# Tuning an antibody against a pentapeptide repeat protein

The surface this antibody covers is a patchwork of loops, mixing charged side chains with greasy and aromatic ones and running out into a proline-rich tail. It belongs to a pentapeptide repeat-containing protein from Pseudomonas mohnii, and the sequence here may be just one domain.

Target: MLEGFSLACCDLSYSNLQHCNLRKASLQRSRLNWANLARSMLVATDLLNIEALYANFSDCKINKAMAMSSNFRHSTFLGANINACVLNGSDFTGSDLQPSTFQRNELYNVILPPGFKPFRIDYSSPPDPDVTP

The starting binder is an antibody Fv: VH: EVQLVESGAEVVKPGASVKMSCKASGYTFTDLWMHWIKQTPGQGLEWIGAILPGDDFASYTQKFKVKATLTSDKSSSTAYMQLSSLTSEDSAVYFCARPPSEVSSYFYYWGQGTSVTVSS VL: DIVMTQSPASLTVSLGQRATISCRASKSLLVNGDNFLHWYQQRPGQPPKLLIYLASNLASGVPARFNGSGSGTDFTLNIHPVEEEDAATYYCQHSKNRPMTFGSGTKLEIK

Predicted structure:
């Protein structure tokens, strides 16, 4: 049970963190390279500035997470729920980004894999002429 | 048409709290983060923080973590900011603002501002 | 935090001449070919108005006499020819990361 734990600045590379309850935990500035977090709960989790190369986030619940400036290159998110997160400045290059939900995230300065299209949201009845998709 | 309409000017005493509002229209209120910006005369503009309405997930610049509390009411499409333990340094104009989309990082839509004057 | 240094603090320019406003960031704002630097105009009693986004793109309805340039850490807003309605305070803002920060402003006066 890791709910609310401070795991900041830790090297958790190659760790088996499957099915973990990481609600409200801090992982900021930690290394999670090749870690397996499949089916874990990352709700209200601090993921600021993490390194997570080749990490497995399949079927994770990732809600209300602060995941700014994080390196998710070559990670997988198959079947994950990724909602209401701040993802600004994060890098998903080469990731298998196929979540079940991906809604209400803040996404500026994010590098997305080719072909991934952010979910469309109707921001108004008339289109905003200054917004380009 | 997107509109952000803020509450009226406030004159308040030191040590008190104030709660101001920003009523949004012309888009789905719970889909986008609402940002708050402080302007002091001569000091310029400071980003306070942002809230995702409905979930009330908020984050703040470190300077404002204790001073400001962001909330929302999705039934009225209104965002709120409460400032606590007011001092003269809190006298300012406070704006709500919004980017055009979740992938944009510049503030296109602004409220008209709420003036707060802290005087004894 | 990224520090935005804006100069000059005030500037007086003759009608029809060029106004040049400088903004410098303490860290590069260039990410994947985009400079996360924006310019705003604020007239007294009004909210800021977006002029230029991503260093050089004119916002909708902004006259072509406004020109943004620069890359990395050094950015410039040029107004040429200056018109009476340009009397305002101008702010730069970065959005590379949080917290977003603003320059201290440049007050432009027309003589």
């Amino acid at each position: 049970m890791l709910e609310g734990f401070s795991l900041a600045c830790c090297d958790l590379s190659y760790s088996n963190l499957q099915h973990c309850n990481l609600r409200k935990a801090s992982l900021q500035r930690s290394r999670l390279n090749w870690a397996n977090l499949a089916r874990s709960m990352l709700v209200a989790t601090d993921l600021l500035n993490i390194e997570a190369l080749y990490a497995n986030f399949s079927d994770c619940k990732i809600n209300k997470a602060m995941a700014m400036s994080s390196n998710f290159r070559h990670s997988t998110f198959l079947g994950a729920n990724i909602n209401a997160c701040v993802l600004n400045g994060s890098d998903f290059t080469g990731s298998d980004l196929q979540p079940s939900t991906f809604q209400r995230n803040e996404l500026y300065n994010v590098i997305l894999p080719p072909g991934f299209k952010p979910f469309r949201i109707d921001y108004s009845s008339p289109p905003d002429p200054d917004v380009t998709p | 048409e997107v509109q952000l309409v803020e509450s009226g000017a406030e004159v308040v005493k030191p040590g008190a709290s104030v709660k101001m509002s920003c009523k949004a229209s012309g888009y789905t209120f719970t889909d986008l983060w609402m940002h708050w910006i402080k302007q002091t005369p001569g000091q310029g503009l400071e980003w306070i923080g942002a809230i995702l309405p409905g979930d009330d997930f908020a984050s703040y610049t470190q300077k404002f973590k204790v001073k400001a509390t962001l909330t929302s009411d999705k039934s009225s499409s209104t965002a709120y900011m409460q400032l606590s333990s007011l001092t003269s340094e809190d006298s300012a104009v406070y704006f709500c603002a919004r980017p055009p989309s979740e992938v944009s990082s510049y503030f296109y839509y602004w409220g008209q501002g709420t003036s707060v004057t802290v005087s004894s | 935090d990224i520090v935005m240094t804006q100069s000059p603090a005030s500037l007086t320019v003759s009608l029809g001449q060029r106004a040049t406003i400088s903004c410098r960031a303490s860290k590069s704002l260039l990410v994947n070919g985009d400079n996360f630097l924006h310019w705003y105009q604020q007239r007294p009693g009004q909210p800021p108005k977006l002029l230029i986004y991503l260093a050089s793109n004119l916002a909708s309805g902004v006259p072509a006499r406004f020109n943004g340039s620069g890359s990395g850490t050094d950015f410039t807003l040029n107004i040429h020819p200056v018109e009476e309605e340009d009397a305002a305070t101008y702010y730069c803002q970065h959005s590379k990361n949080r917290p977003m920060t603003f320059g201290s402003g440049t007050k432009l006066e027309i003589k």

All structures and binding effects here are computed, and would need experiments to confirm them. Numbering runs sequentially along each chain. Antibody residues are marked heavy or light, and unmarked residues are the target's. Each design is built from, and compared with, the best so far: the working design.

## Heavy F57→W / light S95→K

Heavy F57, in CDR-H2, rests against K64 and M66, while light S95 only grazes Y108. The mutated binder is predicted to outperform the starting one.

The tryptophan keeps both neighbours, reaches A84 and hydrogen-bonds to its backbone, which phenylalanine cannot do. The longer lysine lies against Y108. Either could explain the gain, which comes despite heavy W33 losing touch with E106. Both mutations enter the working design.

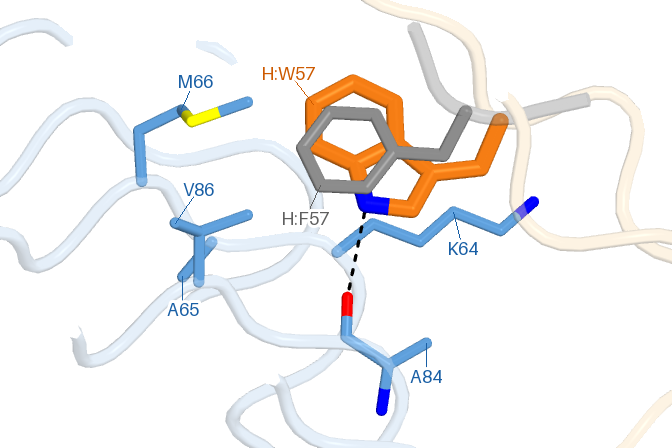
Heavy F57→W beside K64, M66 and A84, with the old side chain gray, the new one orange and target residues blue. Each close-up shows one of several predicted models, with close polar atoms joined by dashes; the discussion ignores those that don't recur across predictions.

## Heavy W57→Q / light K96→D

Heavy W57 covers K64, M66 and A84, and light K96 bonds to N109 through its backbone. The computed outcome is a steep decline.

No reliable pose emerges, so explanations are guesses. Glutamine can donate a hydrogen bond but lacks the broad ring, and aspartate reverses a charge in CDR-L3.

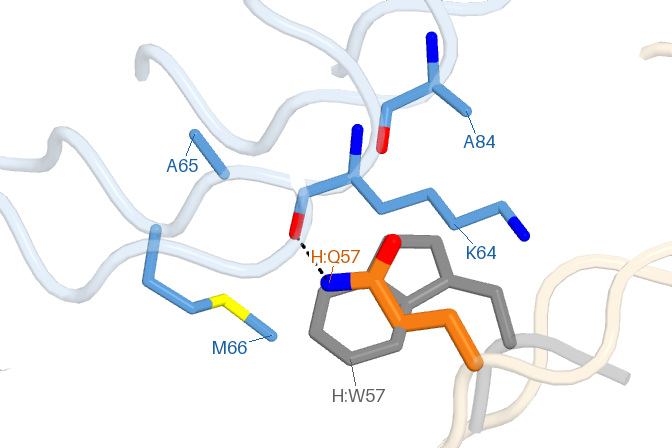
Heavy W57→Q with K64, M66 and A84.

## Heavy E102→F / light R98→L

Heavy E102 pairs backbones with L107. Light R98 leans on M68 and V86 and forms a salt bridge with E106. Modelling suggests much poorer binding.

The antibody has no clear placement. Leucine cannot balance the charge on E106, one plausible cost.

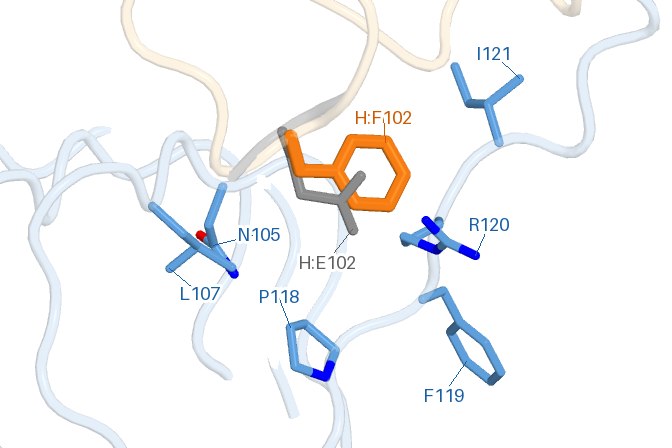
Heavy E102→F, laid onto the earlier pose, near L107, R120 and I121.

## Heavy Y27→L/Y106→K / light V31→Y/N97→F

Heavy Y27 has no lasting contact, heavy Y106 hydrogen-bonds to D128, light V31 touches N109, and light N97 brushes Y108. Together, these mutations push predicted binding sharply downward.

The pose is unresolved. Lysine might seem a natural partner for D128, but its effect cannot be separated from the rest.

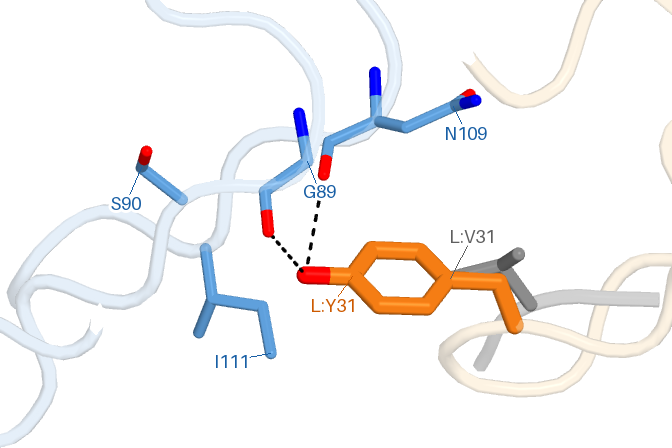
Light V31→Y near N109 and I111.

## Heavy Y27→W/L52→Y/V103→G/S104→V

Heavy Y27 makes no regular contact. Heavy L52 sits against A84 and R104, heavy V103 meets L107, and heavy S104 hydrogen-bonds to D128. This binder is predicted to fall far short of the working design.

Its placement is uncertain. Glycine removes a greasy contact and valine removes a hydroxyl, perhaps loosening CDR-H3.

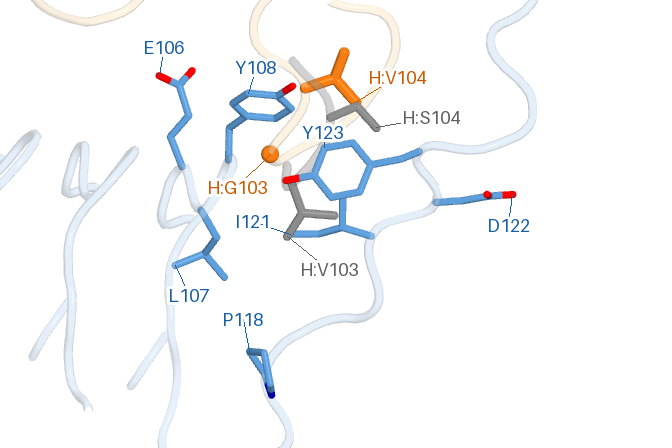
Heavy V103→G/S104→V near L107, D122 and Y123.

## Heavy D55→Y/P100→L/V103→W/Y109→N

Heavy D55 touches K64 and salt-bridges to R104. Heavy P100, V103 and Y109 rest on D128, L107 and S125, respectively. The modelled result is a large decline.

No dependable complex appears. Losing an acid beside basic residues could hurt, as could extra bulk in CDR-H3.

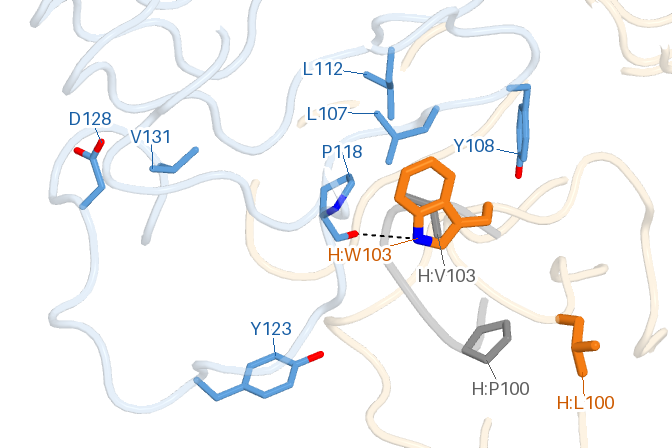
Heavy V103→W/P100→L near L107, Y123 and D128.

## Heavy L52→Y/Y106→N

These mutations replace the leucine against A84 and R104 and a tyrosine bonded to D128. The calculations suggest far poorer binding.

The pose is again unsettled. Tyrosine may crowd the leucine's spot, while asparagine may be too short to reach D128.

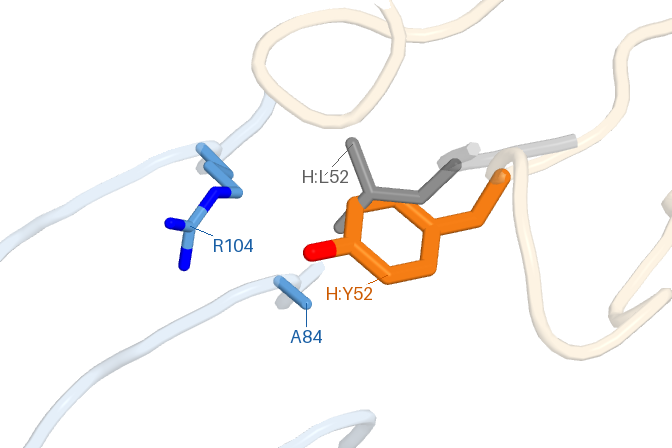
Heavy L52→Y beside A84 and R104.

## Heavy Y106→L/Y109→A

Heavy Y106 bonds to D128, and heavy Y109 lies against S125. Replacing both drives predicted binding far down.

There is no trustworthy pose. Neither new side chain can hydrogen-bond, and the missing rings may leave the target's tail unsupported.

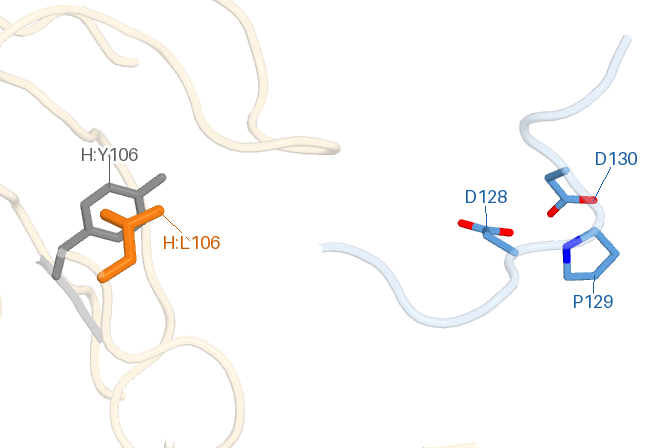
Heavy Y106→L beside D128, P129 and D130.

## Light K95→S/R98→F

Light K95 contacts Y108, and light R98 spans M68, V86 and E106. The resulting binder is expected to underperform the working design badly.

Its position is unclear. The starting antibody had a defined pose with this serine, so suspicion leans toward phenylalanine, which cannot pair with E106.

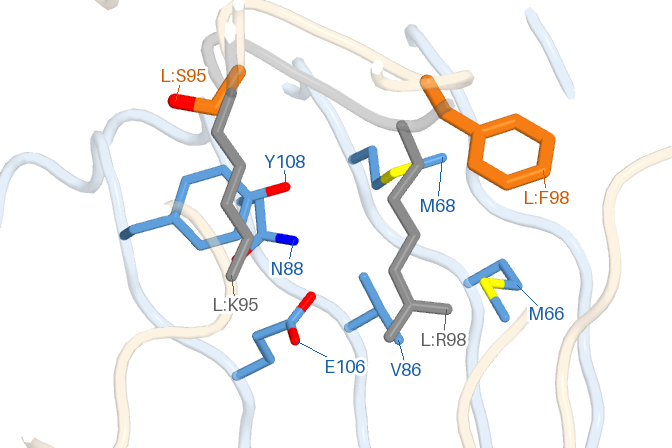
Light R98→F/K95→S, laid onto the earlier pose, near M68, V86, E106 and Y108.

## Heavy W33→F/S104→I/Y108→F / light R98→V

Heavy W33 touches V86, heavy S104 bonds to D128, heavy Y108 has no persistent partner, and light R98 pairs with E106. The predicted outcome is a severe decline.

No convincing pose forms. Every mutation removes a polar group, and the lost links to D128 and E106 are likely contributors.

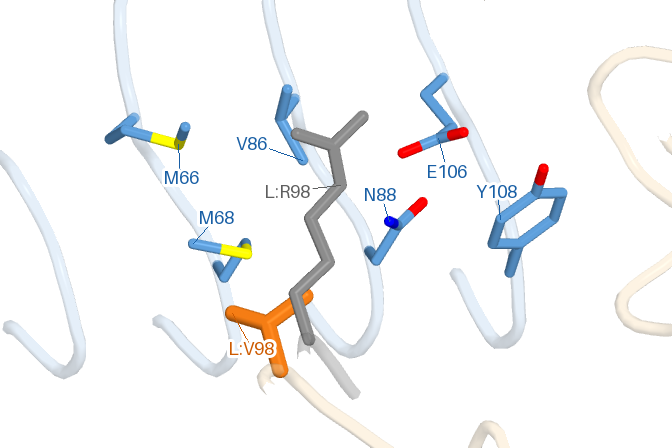
Light R98→V near M68, V86 and E106.

## Heavy P100→G / light K95→T

Heavy P100 rests on D128 and light K95 on Y108. Modelling points to much weaker binding.

The placement is ambiguous. Glycine may make CDR-H3 too floppy, and threonine has less reach than lysine.

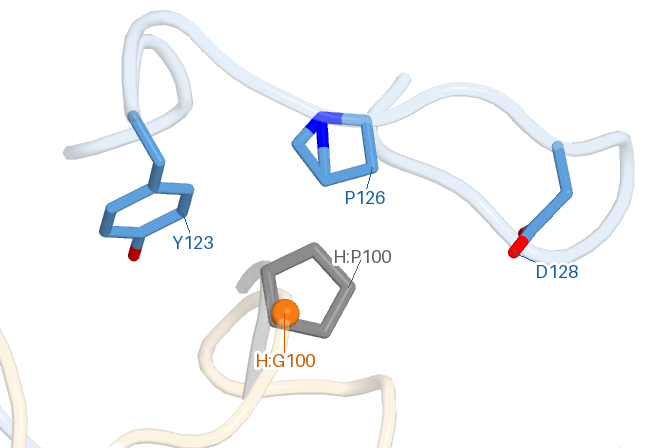
Heavy P100→G near Y123, P126 and D128.

## Heavy E102→D/S105→Q

Heavy E102 pairs backbones with L107, and heavy S105 touches Y108. This pair sends predicted binding steeply downward.

Here there is a pose to inspect. Aspartate keeps the L107 link and adds a salt bridge to R120 and hydrogen bonds to I121, while glutamine stays on Y108. CDR-H1 gains contacts with Y123, but heavy W57 no longer packs against A84 and light K96 loses its N109 bond. The contacts do not explain so large a drop, a reminder that extra bonds need not make a better design.

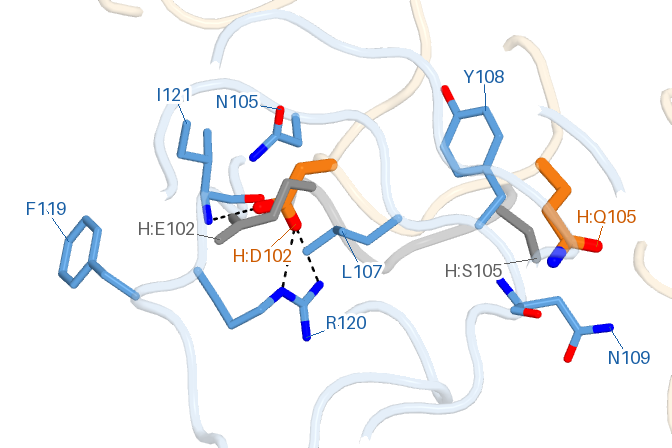
Heavy E102→D/S105→Q with L107, Y108, R120 and I121.

## Heavy T30→V/P53→Q/Y109→F / light F36→W

Heavy T30 and P53 bond to R104 through their backbones. Heavy Y109 touches S125, and light F36 touches N109. This version is predicted to trail the working design by a wide margin.

No firm pose results. Backbone bonds depend on loop shape, which these swaps may disturb.

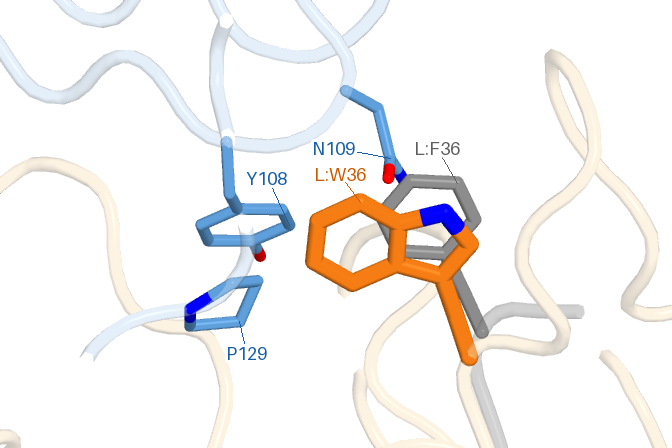
Light F36→W near Y108, N109 and P129.

## Heavy L52→K/S105→E/Y106→K / light L54→G

Heavy L52 meets A84 and R104, heavy S105 meets Y108, and heavy Y106 bonds to D128. Light L54 has no consistent contact. The computed effect is a major decline.

The arrangement is unresolved. A lysine beside R104 could be repelled, among other possible costs.

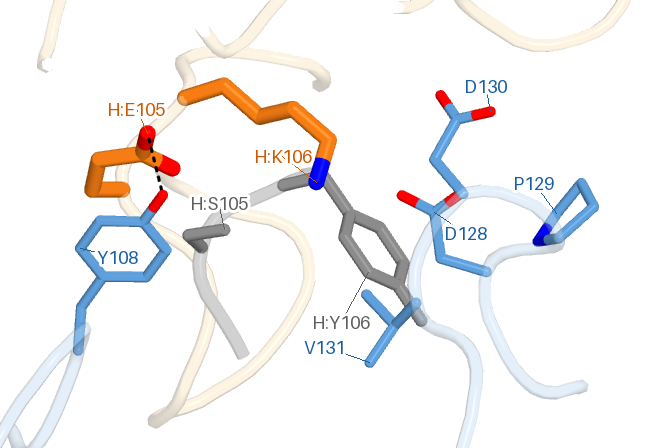
Heavy S105→E/Y106→K near Y108, D128 and D130.

## Heavy L52→I/S105→D

Heavy L52 lies against A84 and R104, and heavy S105 against Y108. The prediction suggests far poorer binding.

No pose is reliable. Isoleucine branches closer to the backbone and may fit less well, or aspartate may bring unwelcome charge to an aromatic contact.

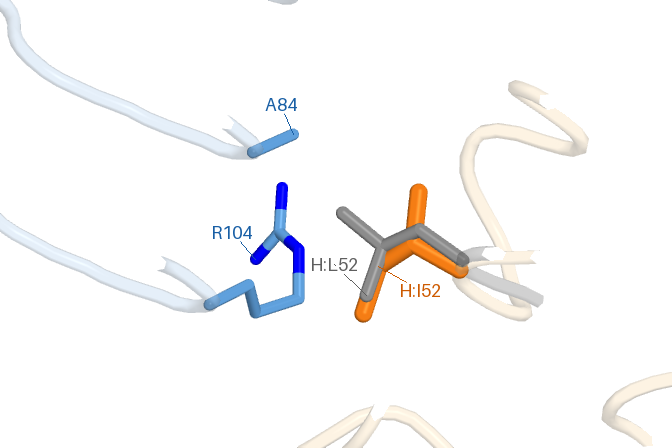
Heavy L52→I beside A84 and R104.

## Heavy L32→F/L52→M / light Y53→M/S60→G

Heavy L52 contacts A84 and R104, and the framework residue light Y53 contacts P129. Heavy L32 and light S60 have no stable partners. The set pulls predicted binding well down.

The complex is poorly defined. Flexible methionines may fit less snugly than the leucine and tyrosine they replace.

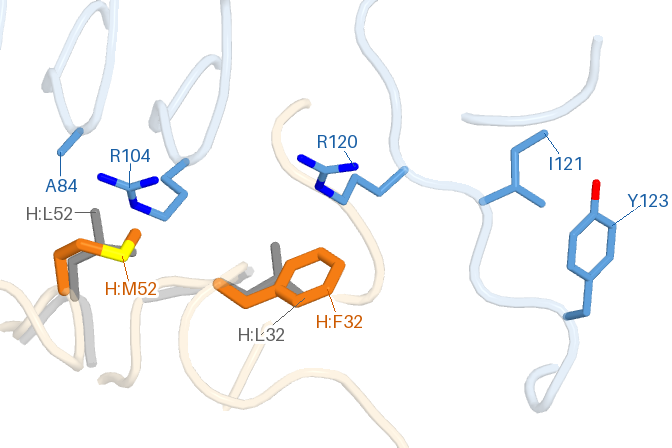
Heavy L52→M/L32→F near A84, R104 and Y123.

## Heavy R98→L/P100→A/S104→Q/Y108→R

All of these lie in CDR-H3. Heavy P100 touches D128 and heavy S104 hydrogen-bonds to it, while heavy R98 and Y108 have no sustained target contact. This binder is predicted to outperform the working design.

Alanine settles against Y123 and S124 and pairs backbones with Y123. Unlike proline it has a backbone NH, and it is less floppy than glycine and smaller than leucine. Glutamine hydrogen-bonds to D122, S124 and D128, which the valine and isoleucine side chains could not do. The new arginine salt-bridges to D128, while the leucine stays off the target.

Elsewhere, heavy Y27 and D31 engage Y123, and heavy V103 reaches P133. A better match to the acidic tail probably helps, though no mutation can take sole credit. All are kept.

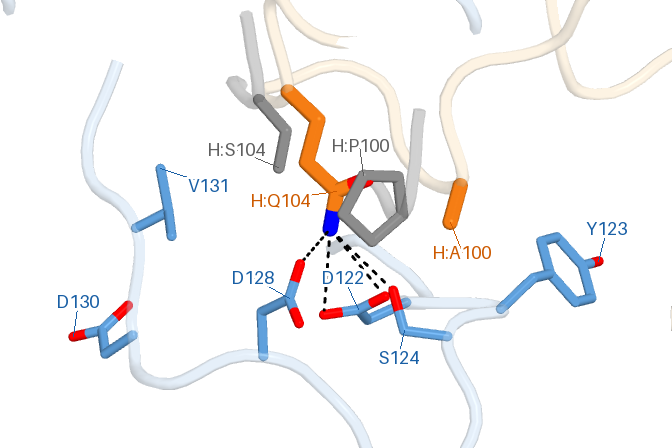
Heavy S104→Q/P100→A with D122, Y123, S124 and D128.

## The resulting antibody

The best design overall combines heavy F57→W/R98→L/P100→A/S104→Q/Y108→R with light S95→K. Its predicted binding is far better than the start's, with moderate confidence in the modelled interface.

Final sequence: VH: EVQLVESGAEVVKPGASVKMSCKASGYTFTDLWMHWIKQTPGQGLEWIGAILPGDDWASYTQKFKVKATLTSDKSSSTAYMQLSSLTSEDSAVYFCALPASEVQSYFRYWGQGTSVTVSS VL: DIVMTQSPASLTVSLGQRATISCRASKSLLVNGDNFLHWYQQRPGQPPKLLIYLASNLASGVPARFNGSGSGTDFTLNIHPVEEEDAATYYCQHKKNRPMTFGSGTKLEIK

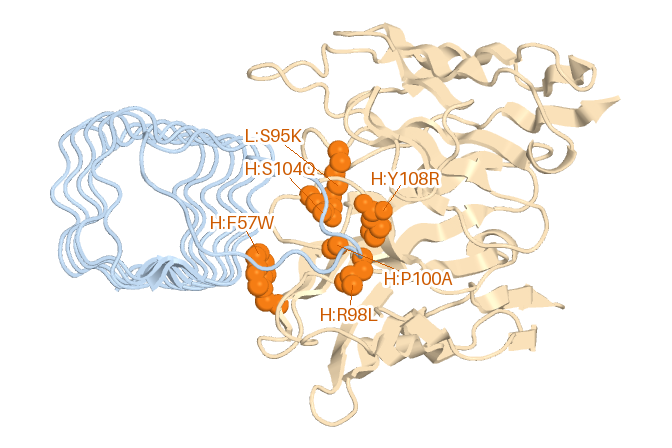
The final complex, with the target pale blue, the binder pale orange and mutated side chains as orange spheres.

## What this target wants

Along the tail, the predictions favor hydrogen-bond donors and positive charge around D122, S124 and D128, supplied by heavy Q104, Y106 and R108. Small heavy A100 and the ring of heavy Y109 accompany backbone bonds to Y123.

Across the other loops, they favor a broad, hydrogen-bonding aromatic at heavy 57 over K64, M66 and A84, with heavy L52 and acidic heavy D55 beside R104. Light R98 supplies the charge opposite E106, long light K95 lies against Y108, and heavy E102 pairs backbones with L107.

The predictions disfavor hydrophobic replacements at light 98 or heavy 104, and acids at heavy 105. Every design that replaces heavy L52, E102, Y106 or Y109 also fares much worse. Since mutations always come in groups, these are warnings about combinations, and each position's own contribution remains an inference.